User: A phenylalanine sits beside a second one on a loop of this target, a PH domain-containing protein from Enterococcus. How does a 93-residue minibinder engage that site?

Target sequence: MDFKDLQTKIKKECNTEIIDRKLLKVIATKIKSSDIIISAFDCFDSDNNLCLVVATKSKMIIATNQFFKTPKISVISLSSVTDMRIKKGLFKQQLIVSNIRKDTVFYKISQKAQLNSLISMI

Starting binder: MNKKGLKAFIDYINGEGDEDEAYEIFGSVDDKDLDELLEMAVNIILALDKDISEEDLNKKLEELKKRSKKEKVEGLMDLLYRIRFFKRYKAQQ

Folding the sequences together gives this model.
Amino acid sequence: MDFKDLQTKIKKECNTEIIDRKLLKVIATKIKSSDIIISAFDCFDSDNNLCLVVATKSKMIIATNQFFKTPKISVISLSSVTDMRIKKGLFKQQLIVSNIRKDTVFYKISQKAQLNSLISMI
Amino acid sequence: MNKKGLKAFIDYINGEGDEDEAYEIFGSVDDKDLDELLEMAVNIILALDKDISEEDLNKKLEELKKRSKKEKVEGLMDLLYRIRFFKRYKAQQ
Repeated sequence: MDFKDLQTKIKKECNTEIIDRKLLKVIATKIKSSDIIISAFDCFDSDNNLCLVVATKSKMIIATNQFFKTPKISVISLSSVTDMRIKKGLFKQQLIVSNIRKDTVFYKISQKAQLNSLISMI
Repeated sequence: MNKKGLKAFIDYINGEGDEDEAYEIFGSVDDKDLDELLEMAVNIILALDKDISEEDLNKKLEELKKRSKKEKVEGLMDLLYRIRFFKRYKAQQ
């Protein structure tokens, strides 16, 4: 779908606003209008890259910024997730998404309510 | 410094102004003024984000300065998205 349609859909379904058009454009290529968005938030990954995470009922779509380049996109199937938890470290709140092979960690989550929405639906 | 370009820059990082208009204004600024806006954005990021490598970011900036005006405008917006993130994130702390 178009990134403006995705922005509108996120505001309607998650009651939050995502402003980064670069990352929205990439994620919009992976979202169908029939999908139901359960969570969306900005954050950082473990390599200090700015990320946009959009979760549907079946998957988490992650757009990772690369300065002056097309963003990287990755997908985590929620059926493969064995654990999802919020860990408060000494300095910062972390979202940890685990599958059988590895943990994926996100930092500096700007929309804390969206994080709770994601955890409650898993 | 181009006053129109600087106003678009400040408006955008403060969550104001239309993104399409910002793209148009930055595209109308000459290369010297655009390079100044790029340098300003990098310096703001280095002040806000202590985890980013100053050497790596400055190297990428110097490479970007050798590219087309269209690529420089896209690069400027890339930097401004990160600045807007940090302003929003720090406001919630």

Reply: Those rings, target F67 and F68, lie against the binder's fourth and fifth helices. The fifth also reaches the target's strands around F44, while acidic residues on the second pair with target R21. All structures and shifts in binding here are predictions, not measurements. Each candidate is compared with the reference, the best design so far.

User: Binder D20 forms salt bridges with target K4 and R21, and binder Y81 rests on target D20 and K22. Does predicted binding rise after D20E/Y81Q?

Reply: No, it stays about flat, and the start remains the reference. E20 keeps the bridge to R21, and Q81 still touches target D20, so the surviving contacts may be enough.

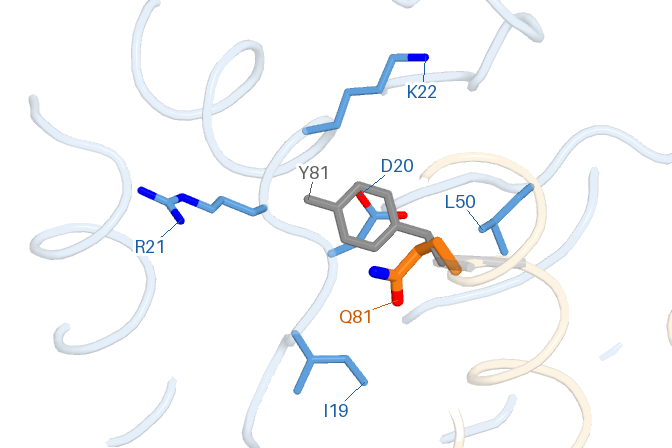
Y81Q, with the old side chain gray, the new one orange, and target residues including D20 and K22 blue. Throughout, dashed lines are the polar contacts of just the one model drawn; some don't hold up in repeat predictions, and the text doesn't count them.

User: Binder D78 pairs with target K22, hydrogen-bonds to N65 and the F68 backbone, and touches both loop rings. Binder R88 pairs with target D42. Is D78Q/R88Y expected to enhance or reduce affinity?

Reply: It is expected to reduce it greatly. Q78 still hydrogen-bonds to the loop and Y88 meets target S110, but both salt bridges disappear. That may be the cost, though neither change is isolated.

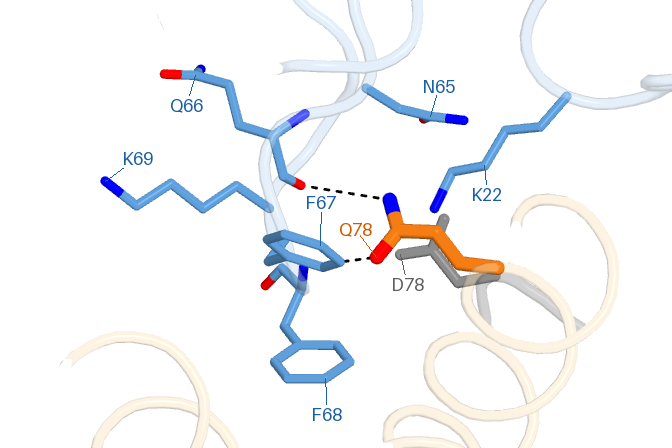
D78Q beside target K22, N65, F67 and F68.

User: Binder L61 grazes target F68, and binder L64 lies against it. Classify L61D/L64F: enhancing, neutral or detrimental?

Reply: Detrimental, as modelled. F64 reaches both rings, but D61 has no lasting target contact, and binder K60 leaves F68. Either a charge near this greasy patch or the added bulk could be responsible.

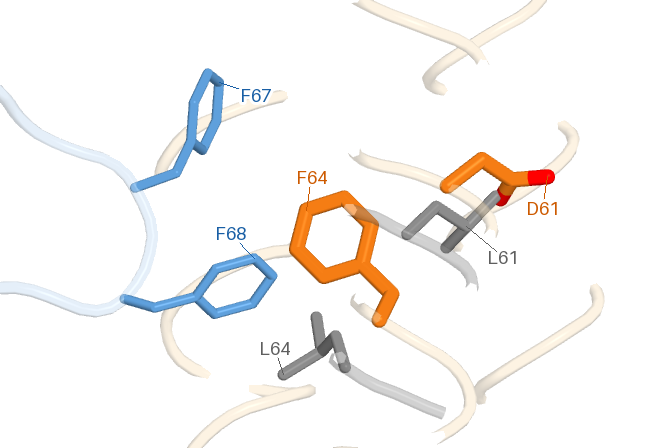
L61D/L64F with target F67 and F68.

User: What consequence does L61V have, replacing only that leucine at the edge of target F68?

Reply: Predicted binding becomes stronger, and this candidate becomes the reference. V61 settles against F68, and binder R67 gains a hydrogen bond to that residue's backbone, although binder D49 loses its bond to target N48. The shorter, branched side chain probably lets the ring nestle closer.

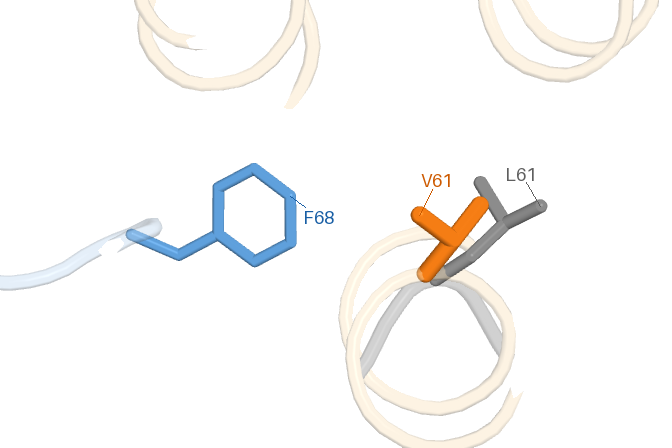
L61V next to target F68.

User: Binder Y89 leans on target K108. Evaluate Y89L: better binder, worse or equivalent?

Reply: Predicted to be equivalent, so tyrosine stays. Leucine also lies against K108, suggesting that nonpolar contact with the lysine's long carbon chain does not require a ring.

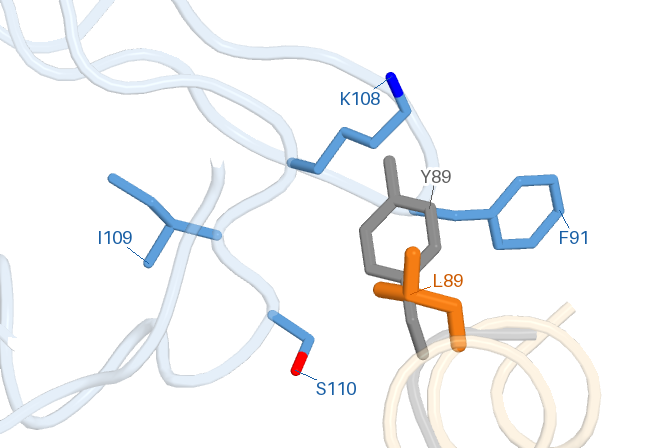
Y89L near target K108, I109 and S110.

User: Binder Y12 has no stable target contact, while D78 bonds to target K22, N65 and F68. Were the binder to carry Y12E/D78M, how would it fare?

Reply: Likely on par with the reference, which stands. E12 stays off the interface, and M78 lies along target N65, Q66 and F67. Methionine's packing may make up for the lost polar bonds.

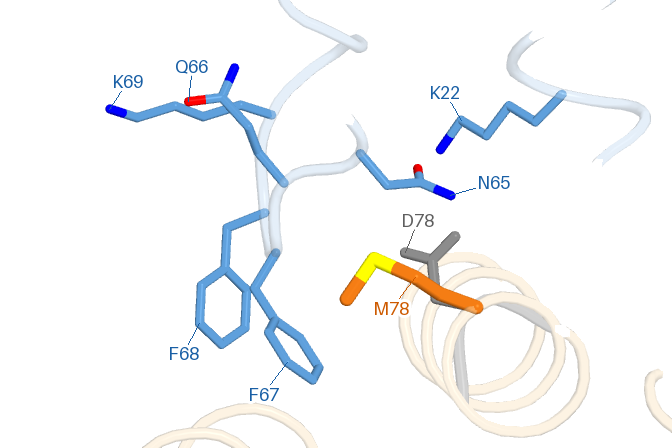
D78M with target K22, N65, Q66 and F67.

User: Back at binder Y89, which rests on target K108, determine whether binding rises after Y89V.

Reply: No, it is predicted to fall sharply. Valine only brushes target K108 and S110, and binder F86 loses K108 as well. Since leucine is tolerated, valine probably lacks the reach, and its branching near the backbone may suit this helix poorly.

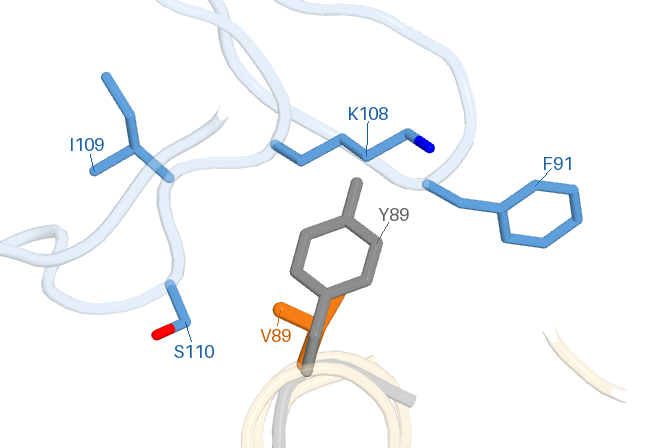
Y89V beside target K108 and S110.

User: Binder I52 touches target F67. Is I52M/Y89V, which also replaces the tyrosine on target K108, expected to enhance or reduce affinity?

Reply: A large reduction is expected. M52 keeps the F67 contact, but V89 has no steady partner. Methionine apparently cannot offset a change that is already costly alone.

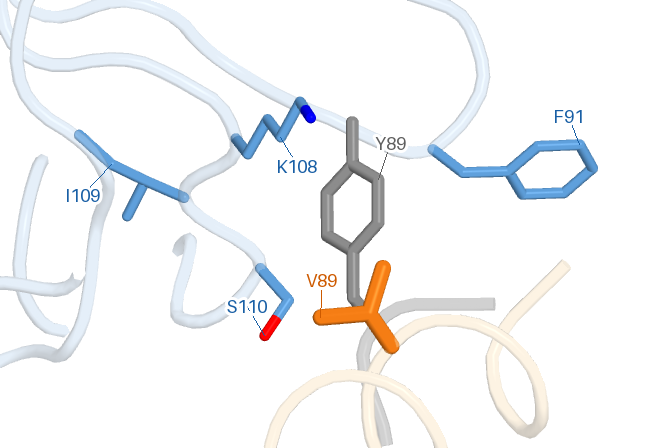
Y89V, from I52M/Y89V, with target K108, I109 and S110.

User: Binder L64 meets target F68. Binder R82 lies across target F44 and F67 and hydrogen-bonds to the N48 backbone. How would you classify L64E/R82N?

Reply: Strongly detrimental in the prediction. E64 still meets F68, while N82 retains only F67. A carboxylate against an aromatic ring is a plausible penalty, but this pair cannot separate that from the effect of asparagine.

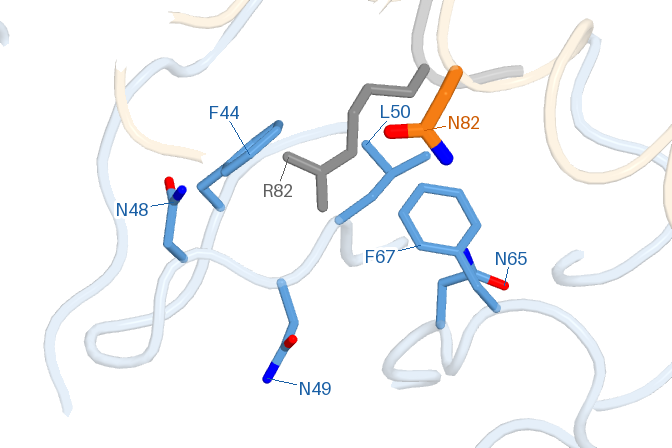
R82N among target F44, N48 and F67.

User: Binder G75 is only just in contact with target F68. What does G75A do to binding?

Reply: Computed binding becomes weaker. Alanine does press against F68, but binder R67 loses its backbone hydrogen bond there and binder D78 loses its packing against that residue. Even a methyl group seems to take room the ring needs.

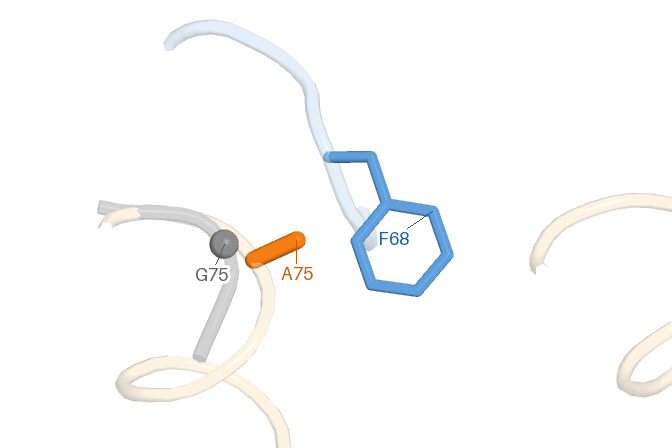
G75A beside target F68.

User: Binder D49, in a loop, skims target F44 and N48. Does D49H make a better, worse or equivalent binder?

Reply: A far worse one, by prediction. Histidine gains contact with F44, while binder R67 loses its bond to target F68 and binder D78 comes off target F67. The larger side chain may shift how the binder sits, though the contacts hardly explain so large a drop.

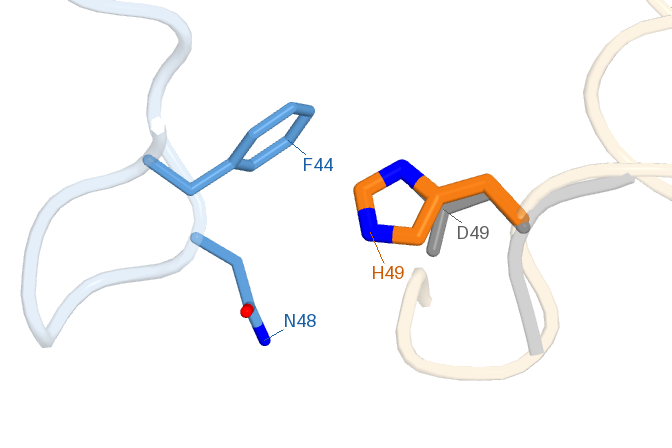
D49H with target F44 and N48.

User: Binder R82 spans target F44, F67 and the N48 backbone. How would a candidate carrying R82E fare?

Reply: Likely level with the reference, despite the reversed charge. E82 keeps only F44, but binder D49 gains a salt bridge to target K108, which may compensate.

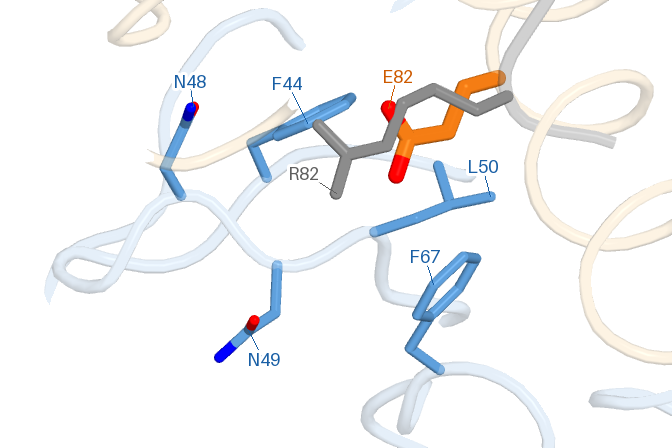
R82E near target F44, N48 and F67.

User: Does binding rise when R82V replaces that same arginine, with its hold on two rings and a backbone?

Reply: No, predicted binding stays flat, and arginine is retained. Valine only grazes target F44 and L50, and binder D49 again pairs with target K108. Arginine thus looks replaceable, which casts suspicion on L64E in the earlier pair without proving it responsible.

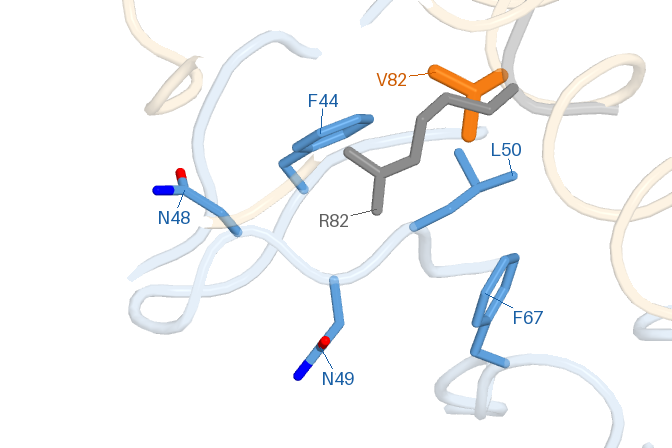
R82V with target F44, L50 and F67.

User: Binder E19 lies against target R21 and forms a salt bridge with it. Is E19K expected to be affinity-enhancing or affinity-reducing?

Reply: Expected to be reducing. Lysine still touches R21 and hydrogen-bonds to the backbone of target I19, but this probably cannot repay the swap of an attractive pair for two positive charges.

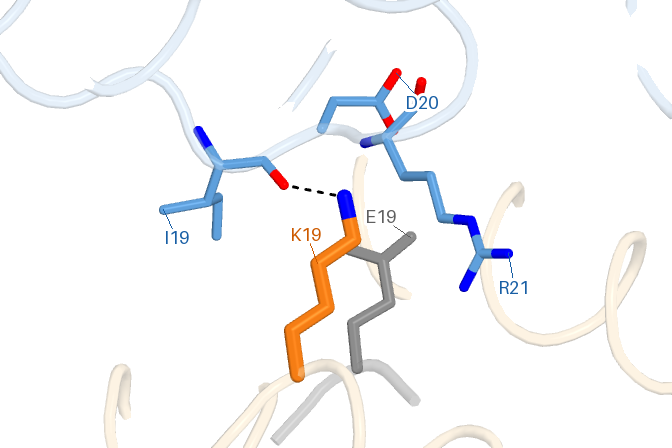
E19K beside target I19, D20 and R21.

User: Binder D49 lightly contacts target F44 and N48, and binder F86 sits against target F44 and K108. Is D49N/F86W enhancing, neutral or detrimental?

Reply: Neutral as computed, so neither change is kept. Both new residues preserve the old contacts. There seems to be room for a larger ring at 86, and asparagine, unlike histidine, stays close to aspartate's shape.

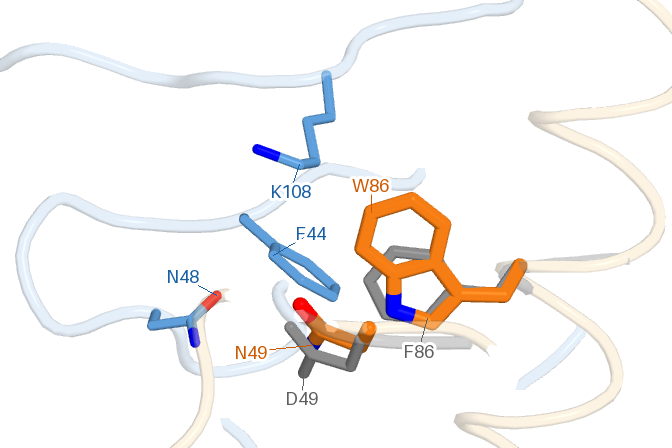
D49N/F86W with target F44, N48 and K108.

User: Binder D78 bridges to target K22 and both packs and hydrogen-bonds along the phenylalanine loop. What follows from D78N alone?

Reply: Modelled binding weakens. N78 hydrogen-bonds to target K22, N65 and the loop backbone, but loses the salt bridge and the ring packing. Charge probably helps a small polar residue here, whereas the longer methionine may get by through packing.

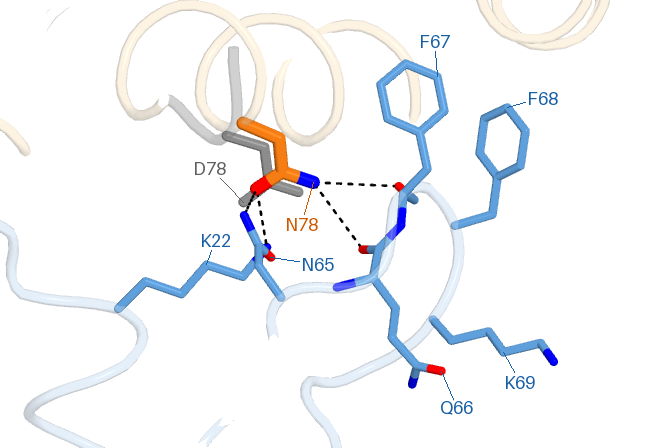
D78N among target K22, N65, Q66 and F67.

User: Binder L57 contacts target F67, and binder L79 contacts both F67 and F68. Evaluate L57K/L79I against the reference.

Reply: It is predicted to be a much worse binder. K57 makes no lasting contact, and I79 reaches only F67. Thinning the nonpolar cover of both rings is the likely cause, with each change's share unknown.

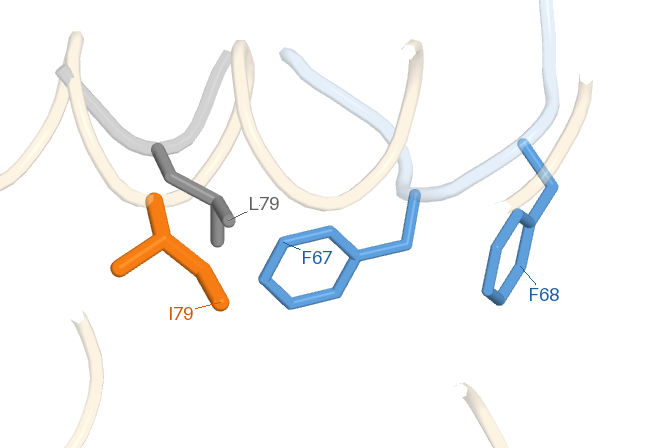
L79I beside target F67 and F68.

User: Binder L38 has no steady contact with the target, and binder Y81 rests on target D20 and K22. Were the binder to carry L38I/Y81V, how would it fare?

Reply: Likely better than the reference, which it replaces. V81 keeps contact with target D20. Binder R88 now reaches target I19 and the E17 backbone, and binder D49 regains its bond to target N48, although some contacts go, including the bridge to target K4. A smaller residue at 81 may let the helix settle, but D20E/Y81Q brings no gain, and L38I could contribute from within the binder.

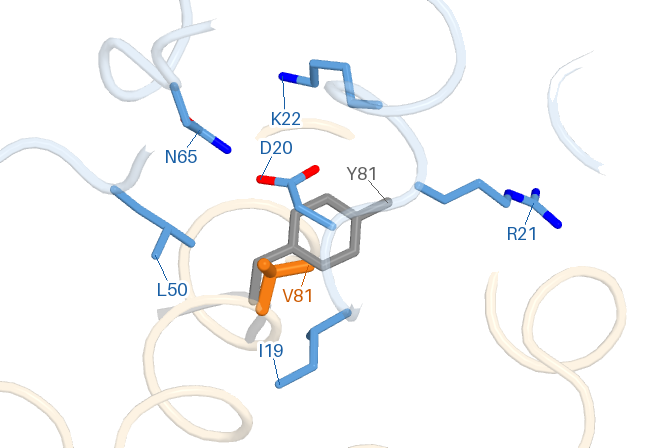
Y81V near target I19, D20 and K22.

User: In this reference, binder L79 meets both loop rings, and binder Y89 covers target K108, I109 and S110. Determine whether binding rises after L79A/Y89L.

Reply: No, predicted binding falls. A79 scarcely reaches target F67, and L89 keeps only K108. Y89L is neutral on the earlier reference, which points toward the alanine, but tyrosine has more contacts to lose here, so both may matter.

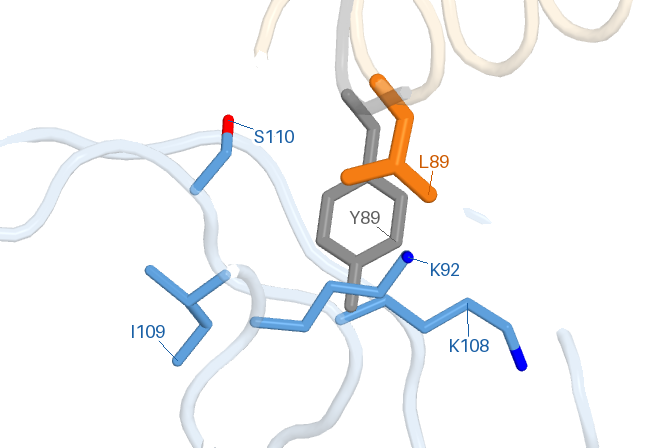
Y89L, from L79A/Y89L, with target K108, I109 and S110.

User: Which design comes out best overall?

Reply: The one carrying L38I/L61V/Y81V. It is predicted to bind far better than the start, and its interface is modelled with confidence.

Final binder: MNKKGLKAFIDYINGEGDEDEAYEIFGSVDDKDLDELIEMAVNIILALDKDISEEDLNKKVEELKKRSKKEKVEGLMDLLVRIRFFKRYKAQQ

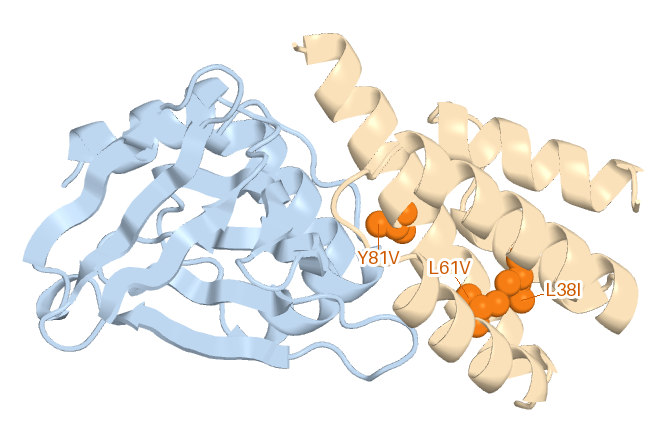
The whole final complex, with the target pale blue, the binder pale orange, and side chains that differ from the start as orange spheres.

User: What does this target want from a binder?

Reply: The predictions favor a fitted, nonpolar cradle for target F67 and F68: leucines at binder positions 57, 64 and 79, valine at 61, and glycine at 75 to leave room. Along the fifth helix, binder F85 and F86 cover target F44 and K108, though F85 is never varied. Position 89 needs the reach of tyrosine or leucine, and valine at 81 is favored together with isoleucine at 38.

Around that core, they favor complementary charges: binder E19 facing target R21, binder D78 facing target K22 and, less certainly, binder R88 facing target D42. Methionine may serve at 78, and position 82 tolerates glutamate or valine.

They argue against lysine at 19, histidine at 49, alanine at 75, an amide at 78 and valine at 89. Paired changes also caution against charging the cradle or cutting back its leucines. A new contact is no guarantee of improvement, since H49 and A75 each gain one while other residues lose their hold on the phenylalanine loop.